How do you grip a surface that mixes greasy side chains, exposed backbone and scattered charges? Burying hydrocarbon pays, but every polar group stripped of water needs a new partner. That is the problem posed by our target, a WYL domain-containing protein from Actinoplanes, and our binder is a nanobody. All structures here are computer models, and all effects on binding are predicted from them, with nothing measured.

Here is the target: MRRGVGEATWRYRARVVVEAPADHVRSRLPIPVDVEELGEQRCAFSPGSDHPEMLALYPGMLGADFTVAGAPEVVAVLDRLADRYRRASDASHGRL

And here is the starting nanobody: QVQLQESGGGLVQAGGSLRLSCAASGRAFFFLDLGWYRQAPGKERELVATINPFGSTNYADSVRGRFTIARDNAKNTVYLQMNSLNPEDTAVYYCNAILPHISRPEYYDYWGQGTQVTVSS

In silico complex, binder last:
């Protein structure tokens, strides 16, 4: 395993507060991450990426409620995803 | 940890085609930036092609239009389709994977052992 230094300056960064224990986040993300404990059932992590879609994907993998701060582009992605999922759900219920 | 294993190299006549494969281990394949590099004898290793998790690709000028990189997330495999090969393509080809630490400005860099491609006249 080798490691580069100083080249990962992310275009986008967010703080994500998760309504789950820190070990829940560590076990669900198969990618290196630092997780801050905020309580027994709350934690936070601060992911970065050059793609705001990734910053929505990371919390989306967790199966727990979360909030996102510091990244309007990520909030915009979350809004678009919510609309897309709402449409998919409505279409499926309409066909049952 | 990511382990990479290349296959598909060999001897081919000029104008011919080969497809290289690189199988990756581990649960993180979707998050990898993947690439192919090559090194001819006496030369430095050079970039051939890259593909990111969203499927966006980049190619060295010397191979653009002839080589295609693709990823198959279901098989944890990245491919290099090489068409219209010429003797200058002769090299050891290496698979590369980059896994970022999402919280810090750090990344982990993984390499395969390489596979020889030899293009005869």
């Amino acid at each position: 395993m080798r490691r580069g230094v100083g080249e990962a300056t992310w275009r986008y960064r967010a703080r994500v507060v998760v309504e789950a224990p820190a070990d829940h986040v560590r076990s669900r993300l198969p990618i290196p991450v630092d997780v801050e404990e905020l309580g027994e059932q709350r934690c936070a992590f601060s992911p970065g990426s050059d793609h705001p879609e990734m910053l929505a994907l990371y919390p989306g993998m967790l199966g727990a409620d979360f909030t996102v701060a510091g990244a309007p582009e990520v909030v915009a992605v979350l809004d678009r995803l919510a609309d897309r999922y709402r449409r998919a759900s409505d279409a499926s219920h309409g066909r049952l | 940890q990511v382990q990479l294993q290349e296959s598909g190299g060999g001897l081919v006549q000029a104008g011919g085609s080969l497809r290289l494969s690189c199988a990756a281990s581990g649960r993180a394949f979707f998050f990898l930036d993947l690439g192919w590099y090559r090194q001819a004898p006496g030369k430095e290793r050079e970039l051939v092609a890259t593909i990111n998790p969203f499927g966006s690709t980049n190619y060295a000028d010397s191979v653009r239009g002839r080589f295609t990189i693709a990823r198959d997330n279901a098989k944890n495999t990245v491919y290099l389709q090489m068409n219209s090969l010429n003797p200058e393509d002769t090299a050891v080809y290496y698979c590369n994977a980059i896994l970022p630490h999402i919280s810090r400005p750090e990344y982990y860099d993984y390499w395969g052992q390489g596979t020889q491609v030899t293009v005869s006249s």

Numbering runs sequentially along each chain, without an antibody scheme. Edited residues belong to the binder, and the partners they touch belong to the target. Each design is compared with its parent, the best so far.

We begin in CDR3 with S103→L, which our computational screen predicts to weaken binding sharply. The serine lies against the target's D34 and hydrogen-bonds to its backbone. With leucine, no reliable complex emerges, perhaps because it adds bulk and has no polar group to offer.

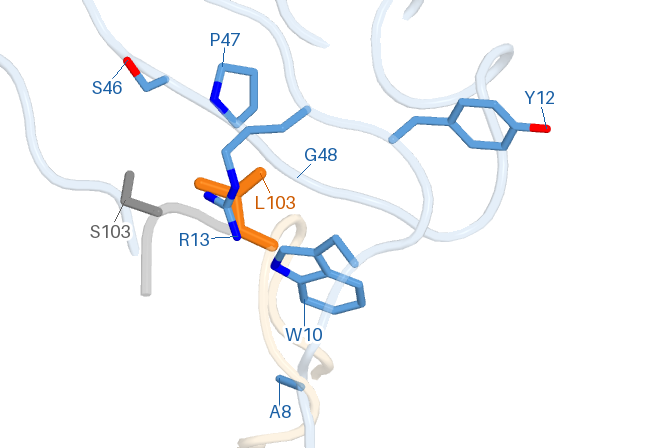
S103→L is overlaid on the parent's pose near the target's R13, S46 and P47, with the old side chain gray, the new one orange and the target blue. Only one of the repeated predictions is pictured each time, with dashes for its possible hydrogen bonds; only those that persist from model to model count as bonds in the text.

H101→L + R104→M, both in CDR3, probably leaves the binder holding on far less tightly. The histidine rests on P32 and V33 and hydrogen-bonds to D34, while the arginine forms a salt bridge with that same aspartate. Neither replacement can stand in as a polar partner, and the model cannot place the binder convincingly.

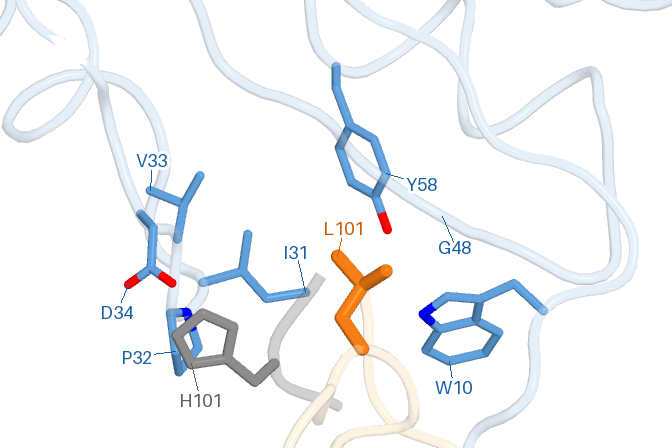
H101→L is overlaid on the parent's pose beside the target's P32, V33 and D34.

The H101→F variant should bind much more weakly than the parent. Phenylalanine keeps a flat ring, yet the binding pose becomes uncertain. Histidine's hydrogen bonding, or its smaller size, seems to matter.

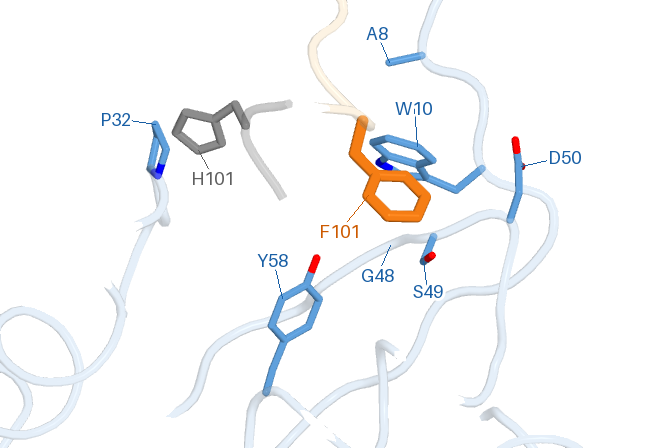
H101→F is overlaid on the parent's pose near the target's P32, G48 and Y58.

With F30→Y + R104→M, we get a far worse predicted binder. The first edit adds a hydroxyl to a CDR1 ring that touches L57, and the second removes the charge facing D34. There is no trustworthy pose, and we cannot divide the blame.

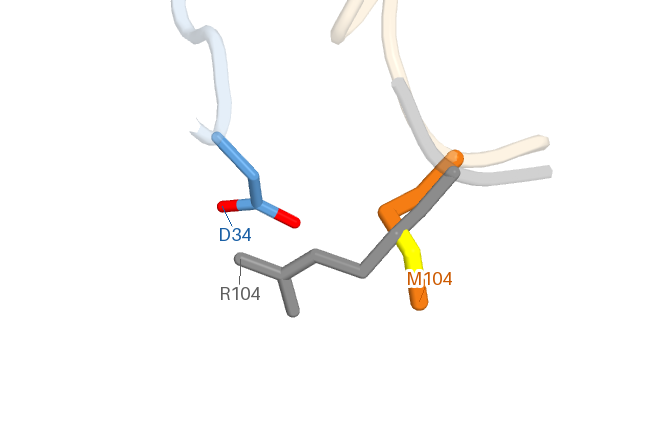
R104→M is shown with the target's D34.

Now take N52→L + H101→V: the computed result is a large loss. The asparagine, in CDR2, only grazes the target's H51, whereas the histidine has that hydrogen bond to D34, which valine cannot make. This may explain the unresolved complex, though neither edit is tested alone.

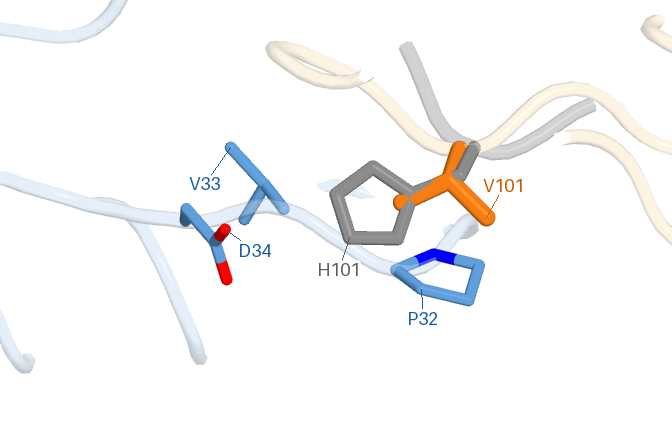
H101→V is shown with the target's P32, V33 and D34.

Our screen predicts that S103→T strengthens binding. Threonine keeps serine's hydrogen bond to the backbone of D34, adds one to its side chain, and packs against F45 and S46. Its own backbone bonds to R13. Nearby, the binder's P105 meets the target's W10, while the binder's P100 loses its packing. Unlike leucine, threonine keeps the hydroxyl and adds just a methyl, a plausible reason for the gain. This becomes the parent.

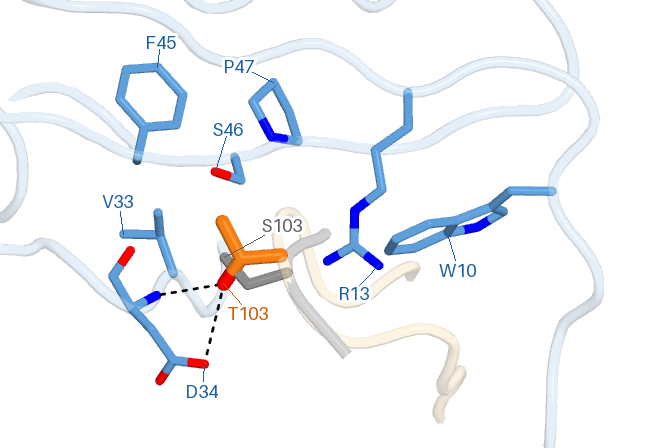
S103→T is shown among the target's R13, D34, F45 and S46.

L99→H, in CDR3, probably tightens binding. Both side chains lie on I31 and P32, so the direct contacts do not explain it. Elsewhere, the binder's P100 returns to the target's I31 and the binder's E106 reaches the target's V5, hinting that the loop settles differently. We carry H99 forward.

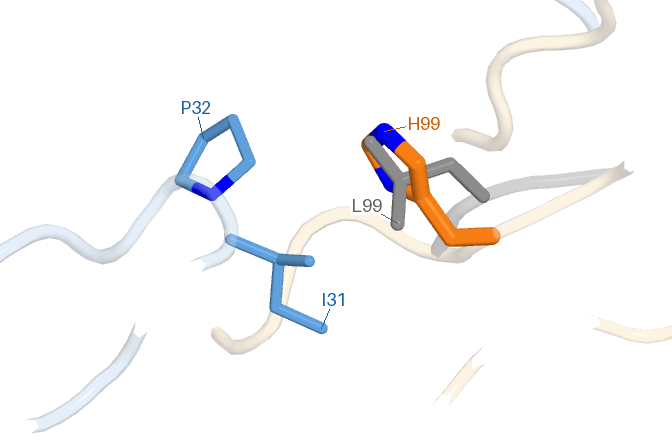
L99→H is shown against the target's I31 and P32.

The F30→I + I102→V variant should bind more tightly than its parent. In CDR1, isoleucine gives up L57 and just brushes M61. In CDR3, valine loses L29 but still nestles among I31, P32, V33, F45, P47 and Y58, with backbone hydrogen bonds to P32 and G48. The smaller residue may sit more comfortably there, but either edit could be responsible. Both enter the new parent.

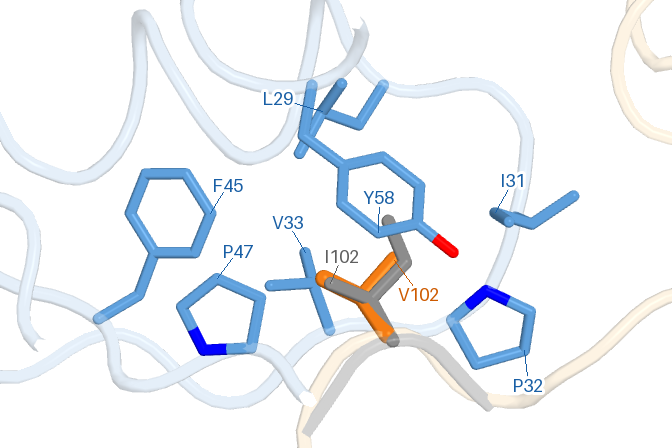
I102→V is shown among the target's L29, I31, V33, F45, P47 and Y58.

H99→Y gives a much poorer binder in the calculation. Tyrosine keeps I31, picks up P32 and hydrogen-bonds to the backbone of P30. But the binder's R27 and P100 lose their packing, and its H101 loses a hydrogen bond to the backbone of the target's P32. The larger ring apparently gains contacts at its neighbors' expense.

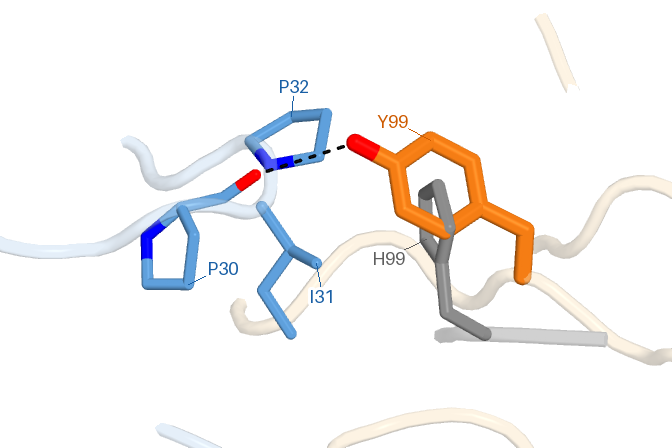
H99→Y is shown beside the target's P30, I31 and P32.

For Y107→G, also in CDR3, the predicted consequence is a steep loss. The tyrosine packs on G6 and E7 and pairs backbone to backbone with G6, along a target strand. Glycine could make that bond too, but no convincing pose appears. Presumably the lost packing and added flexibility both cost something.

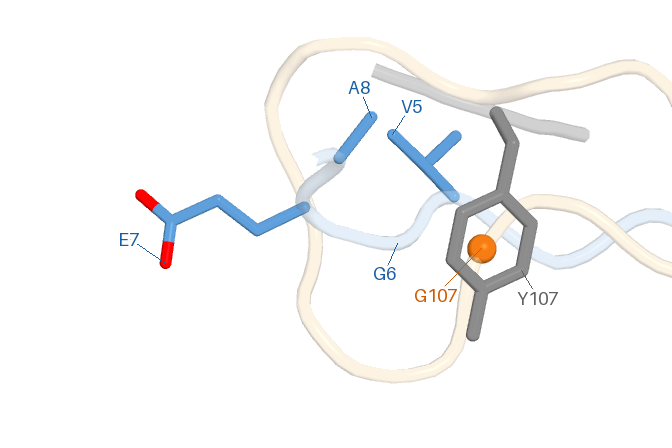
Y107→G is overlaid on the parent's pose along the target's V5, G6, E7 and A8.

In our screen, R104→I is predicted to weaken binding greatly. Isoleucine cannot form the salt bridge to D34, and the complex is left in doubt. Here the arginine is replaced alone, which gives us our cleanest evidence that the charge pair matters.

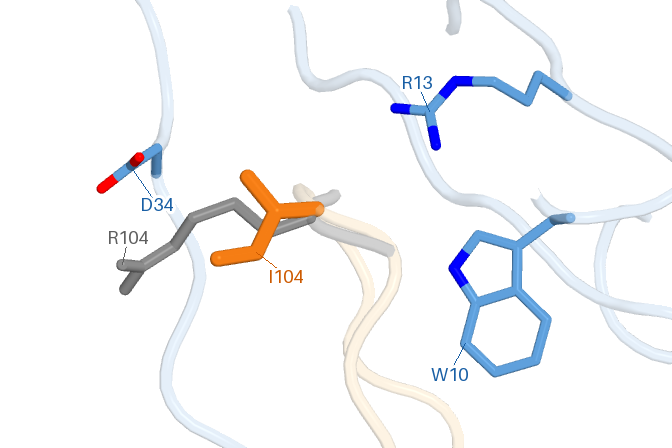
R104→I is shown with the target's W10, R13 and D34.

F54→Q, in CDR2, probably loosens the grip a great deal. The phenylalanine covers the target's H51, E53 and M54, and with glutamine the binder finds no clear placement. A flexible, polar side chain seems a poor substitute for that broad ring.

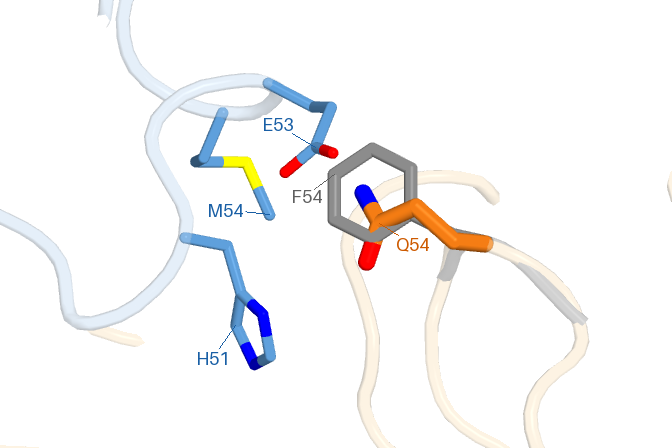
F54→Q is overlaid on the parent's pose by the target's H51, E53 and M54.

The R104→Q + Y107→F variant should bind far less tightly. Glutamine still reaches D34, but a neutral hydrogen bond replaces the salt bridge. Phenylalanine touches E7 and W10, without the packing and backbone bond that tyrosine has with G6. Both changes could contribute.

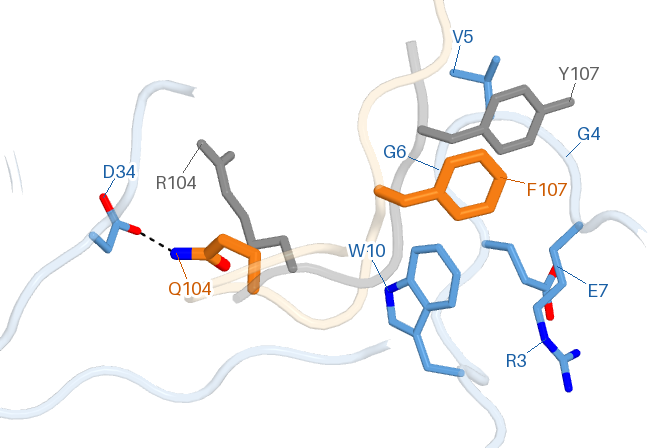
R104→Q + Y107→F is shown with the target's G6, E7, W10 and D34.

I30→K + Y108→L makes a much worse predicted binder. The CDR1 isoleucine hardly meets M61, while the CDR3 tyrosine spans R3, V5 and P32. Without a dependable pose, we can only suspect the missing ring or the new charge near a greasy surface.

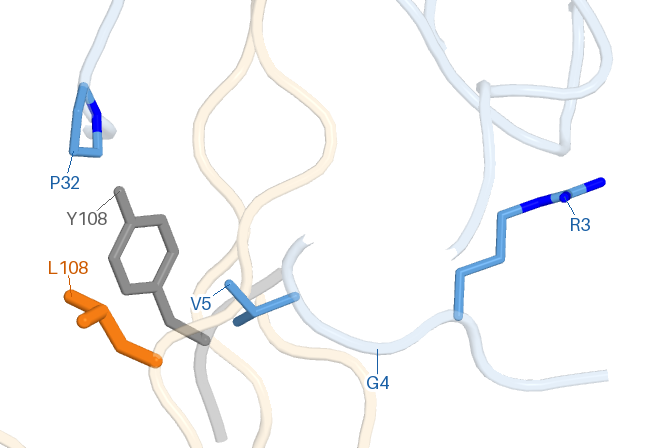
Y108→L is shown with the target's R3, G4, V5 and P32.

Consider F31→R, in CDR1: the computed effect is a heavy loss. The phenylalanine sits among the target's P30, I31, M54, L57, Y58 and M61. Arginine brings a charge into this largely nonpolar patch, a likely reason why no credible complex forms in the model.

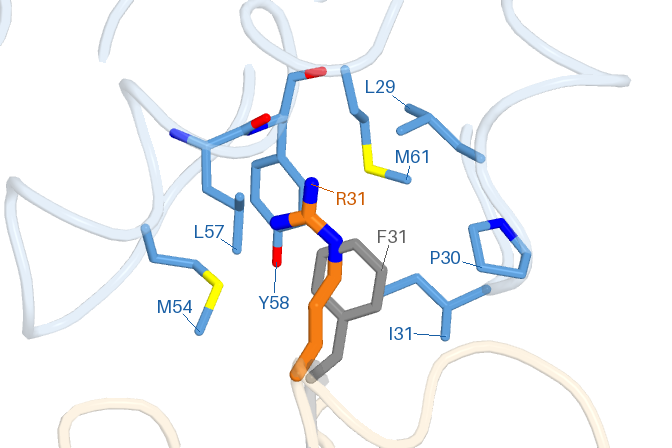
F31→R is overlaid on the parent's pose among the target's I31, M54, L57, Y58 and M61.

Our screen predicts that F31→K + D109→E weakens binding severely. Lysine puts a charge in the same patch, and glutamate lengthens a CDR3 residue that bonds to the backbone of G4 through both main chain and side chain. The pose is again uncertain. Given the arginine result, lysine may suffice to explain it, so we learn little about glutamate.

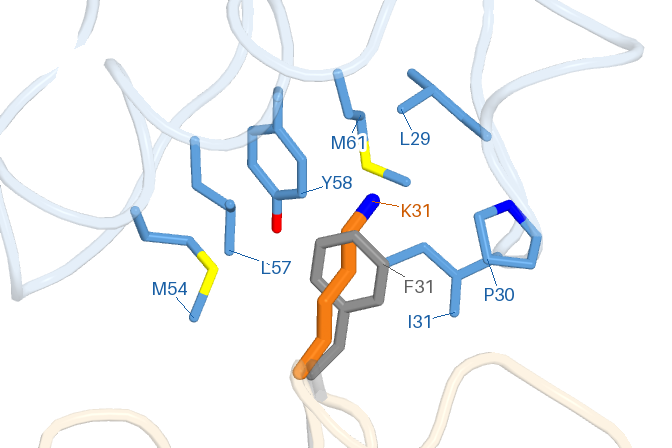
F31→K is overlaid on the parent's pose among the target's P30, I31, M54 and Y58.

V102→I + T103→N probably leaves the binder much less tightly bound. Isoleucine regains L29 but loses its packing on P32. Asparagine keeps the bond to the backbone of D34, yet lacks threonine's bond to that side chain and its packing on F45 and S46. Since earlier parents tolerate isoleucine, asparagine is the likelier culprit, though it is not tested alone.

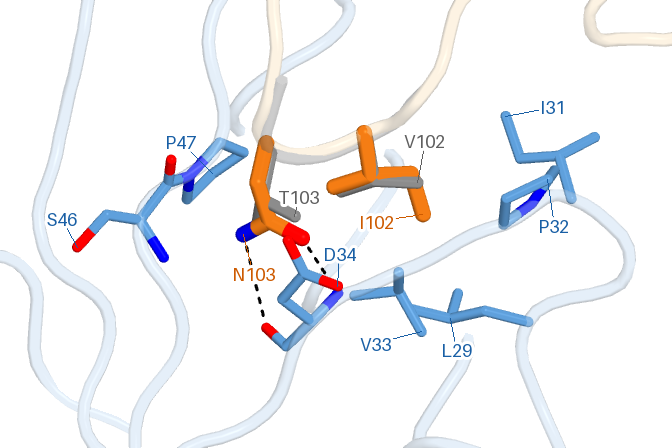
V102→I + T103→N is shown with the target's L29, P32, D34 and S46.

The V102→L variant should bind far more weakly than the parent. Leucine keeps the backbone bonds and reaches L29, but loses its packing on P32, F45 and P47, and the binder's H101 lets go of the target's backbone. Valine and isoleucine both branch close to the main chain, and that shape seems to fit this hollow better.

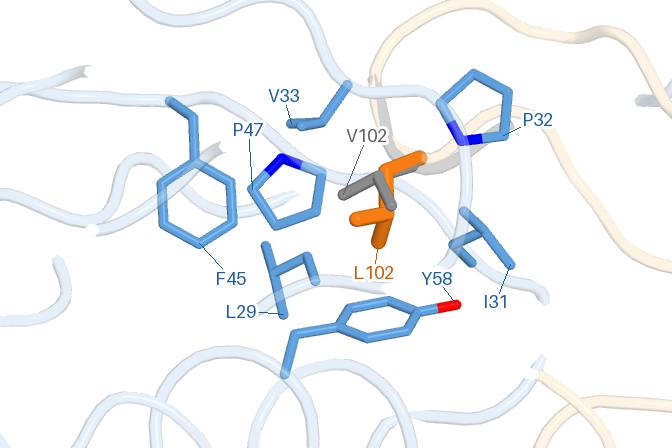
V102→L is shown among the target's L29, P32, F45, P47 and Y58.

The best design, then, carries F30→I + L99→H + I102→V + S103→T. It has a confidently modelled interface and is predicted to bind far better than the start.

Here is its sequence: QVQLQESGGGLVQAGGSLRLSCAASGRAFIFLDLGWYRQAPGKERELVATINPFGSTNYADSVRGRFTIARDNAKNTVYLQMNSLNPEDTAVYYCNAIHPHVTRPEYYDYWGQGTQVTVSS

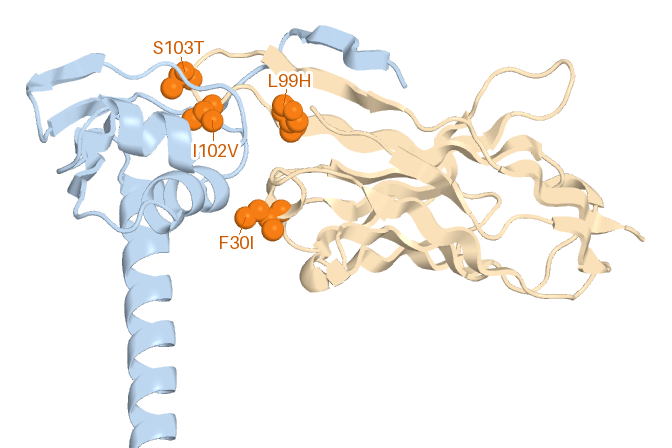
The final complex is shown with the target pale blue, the binder pale orange and the side chains that differ from the start as orange spheres.

So what does this target want? The predictions favor aromatic rings at binder positions 31 and 54, on and beside the target's greasy patch, and a compact, beta-branched residue at 102, with valine in the best design. Around the target's P32 to D34, they favor polar partners from the binder: histidine at 101, threonine at 103 and arginine at 104. Histidine also does best among the residues tried at 99. Along the target's N-terminal strand, they support keeping the binder's Y107 and, less certainly, its Y108 and D109.

They argue against a charge at binder position 31, a polar substitute for the ring at 54, glycine at 107, and nonpolar replacements for the partners of the target's D34. They also disfavor tyrosine at 99 and leucine at 102, where a new contact comes at the price of existing ones.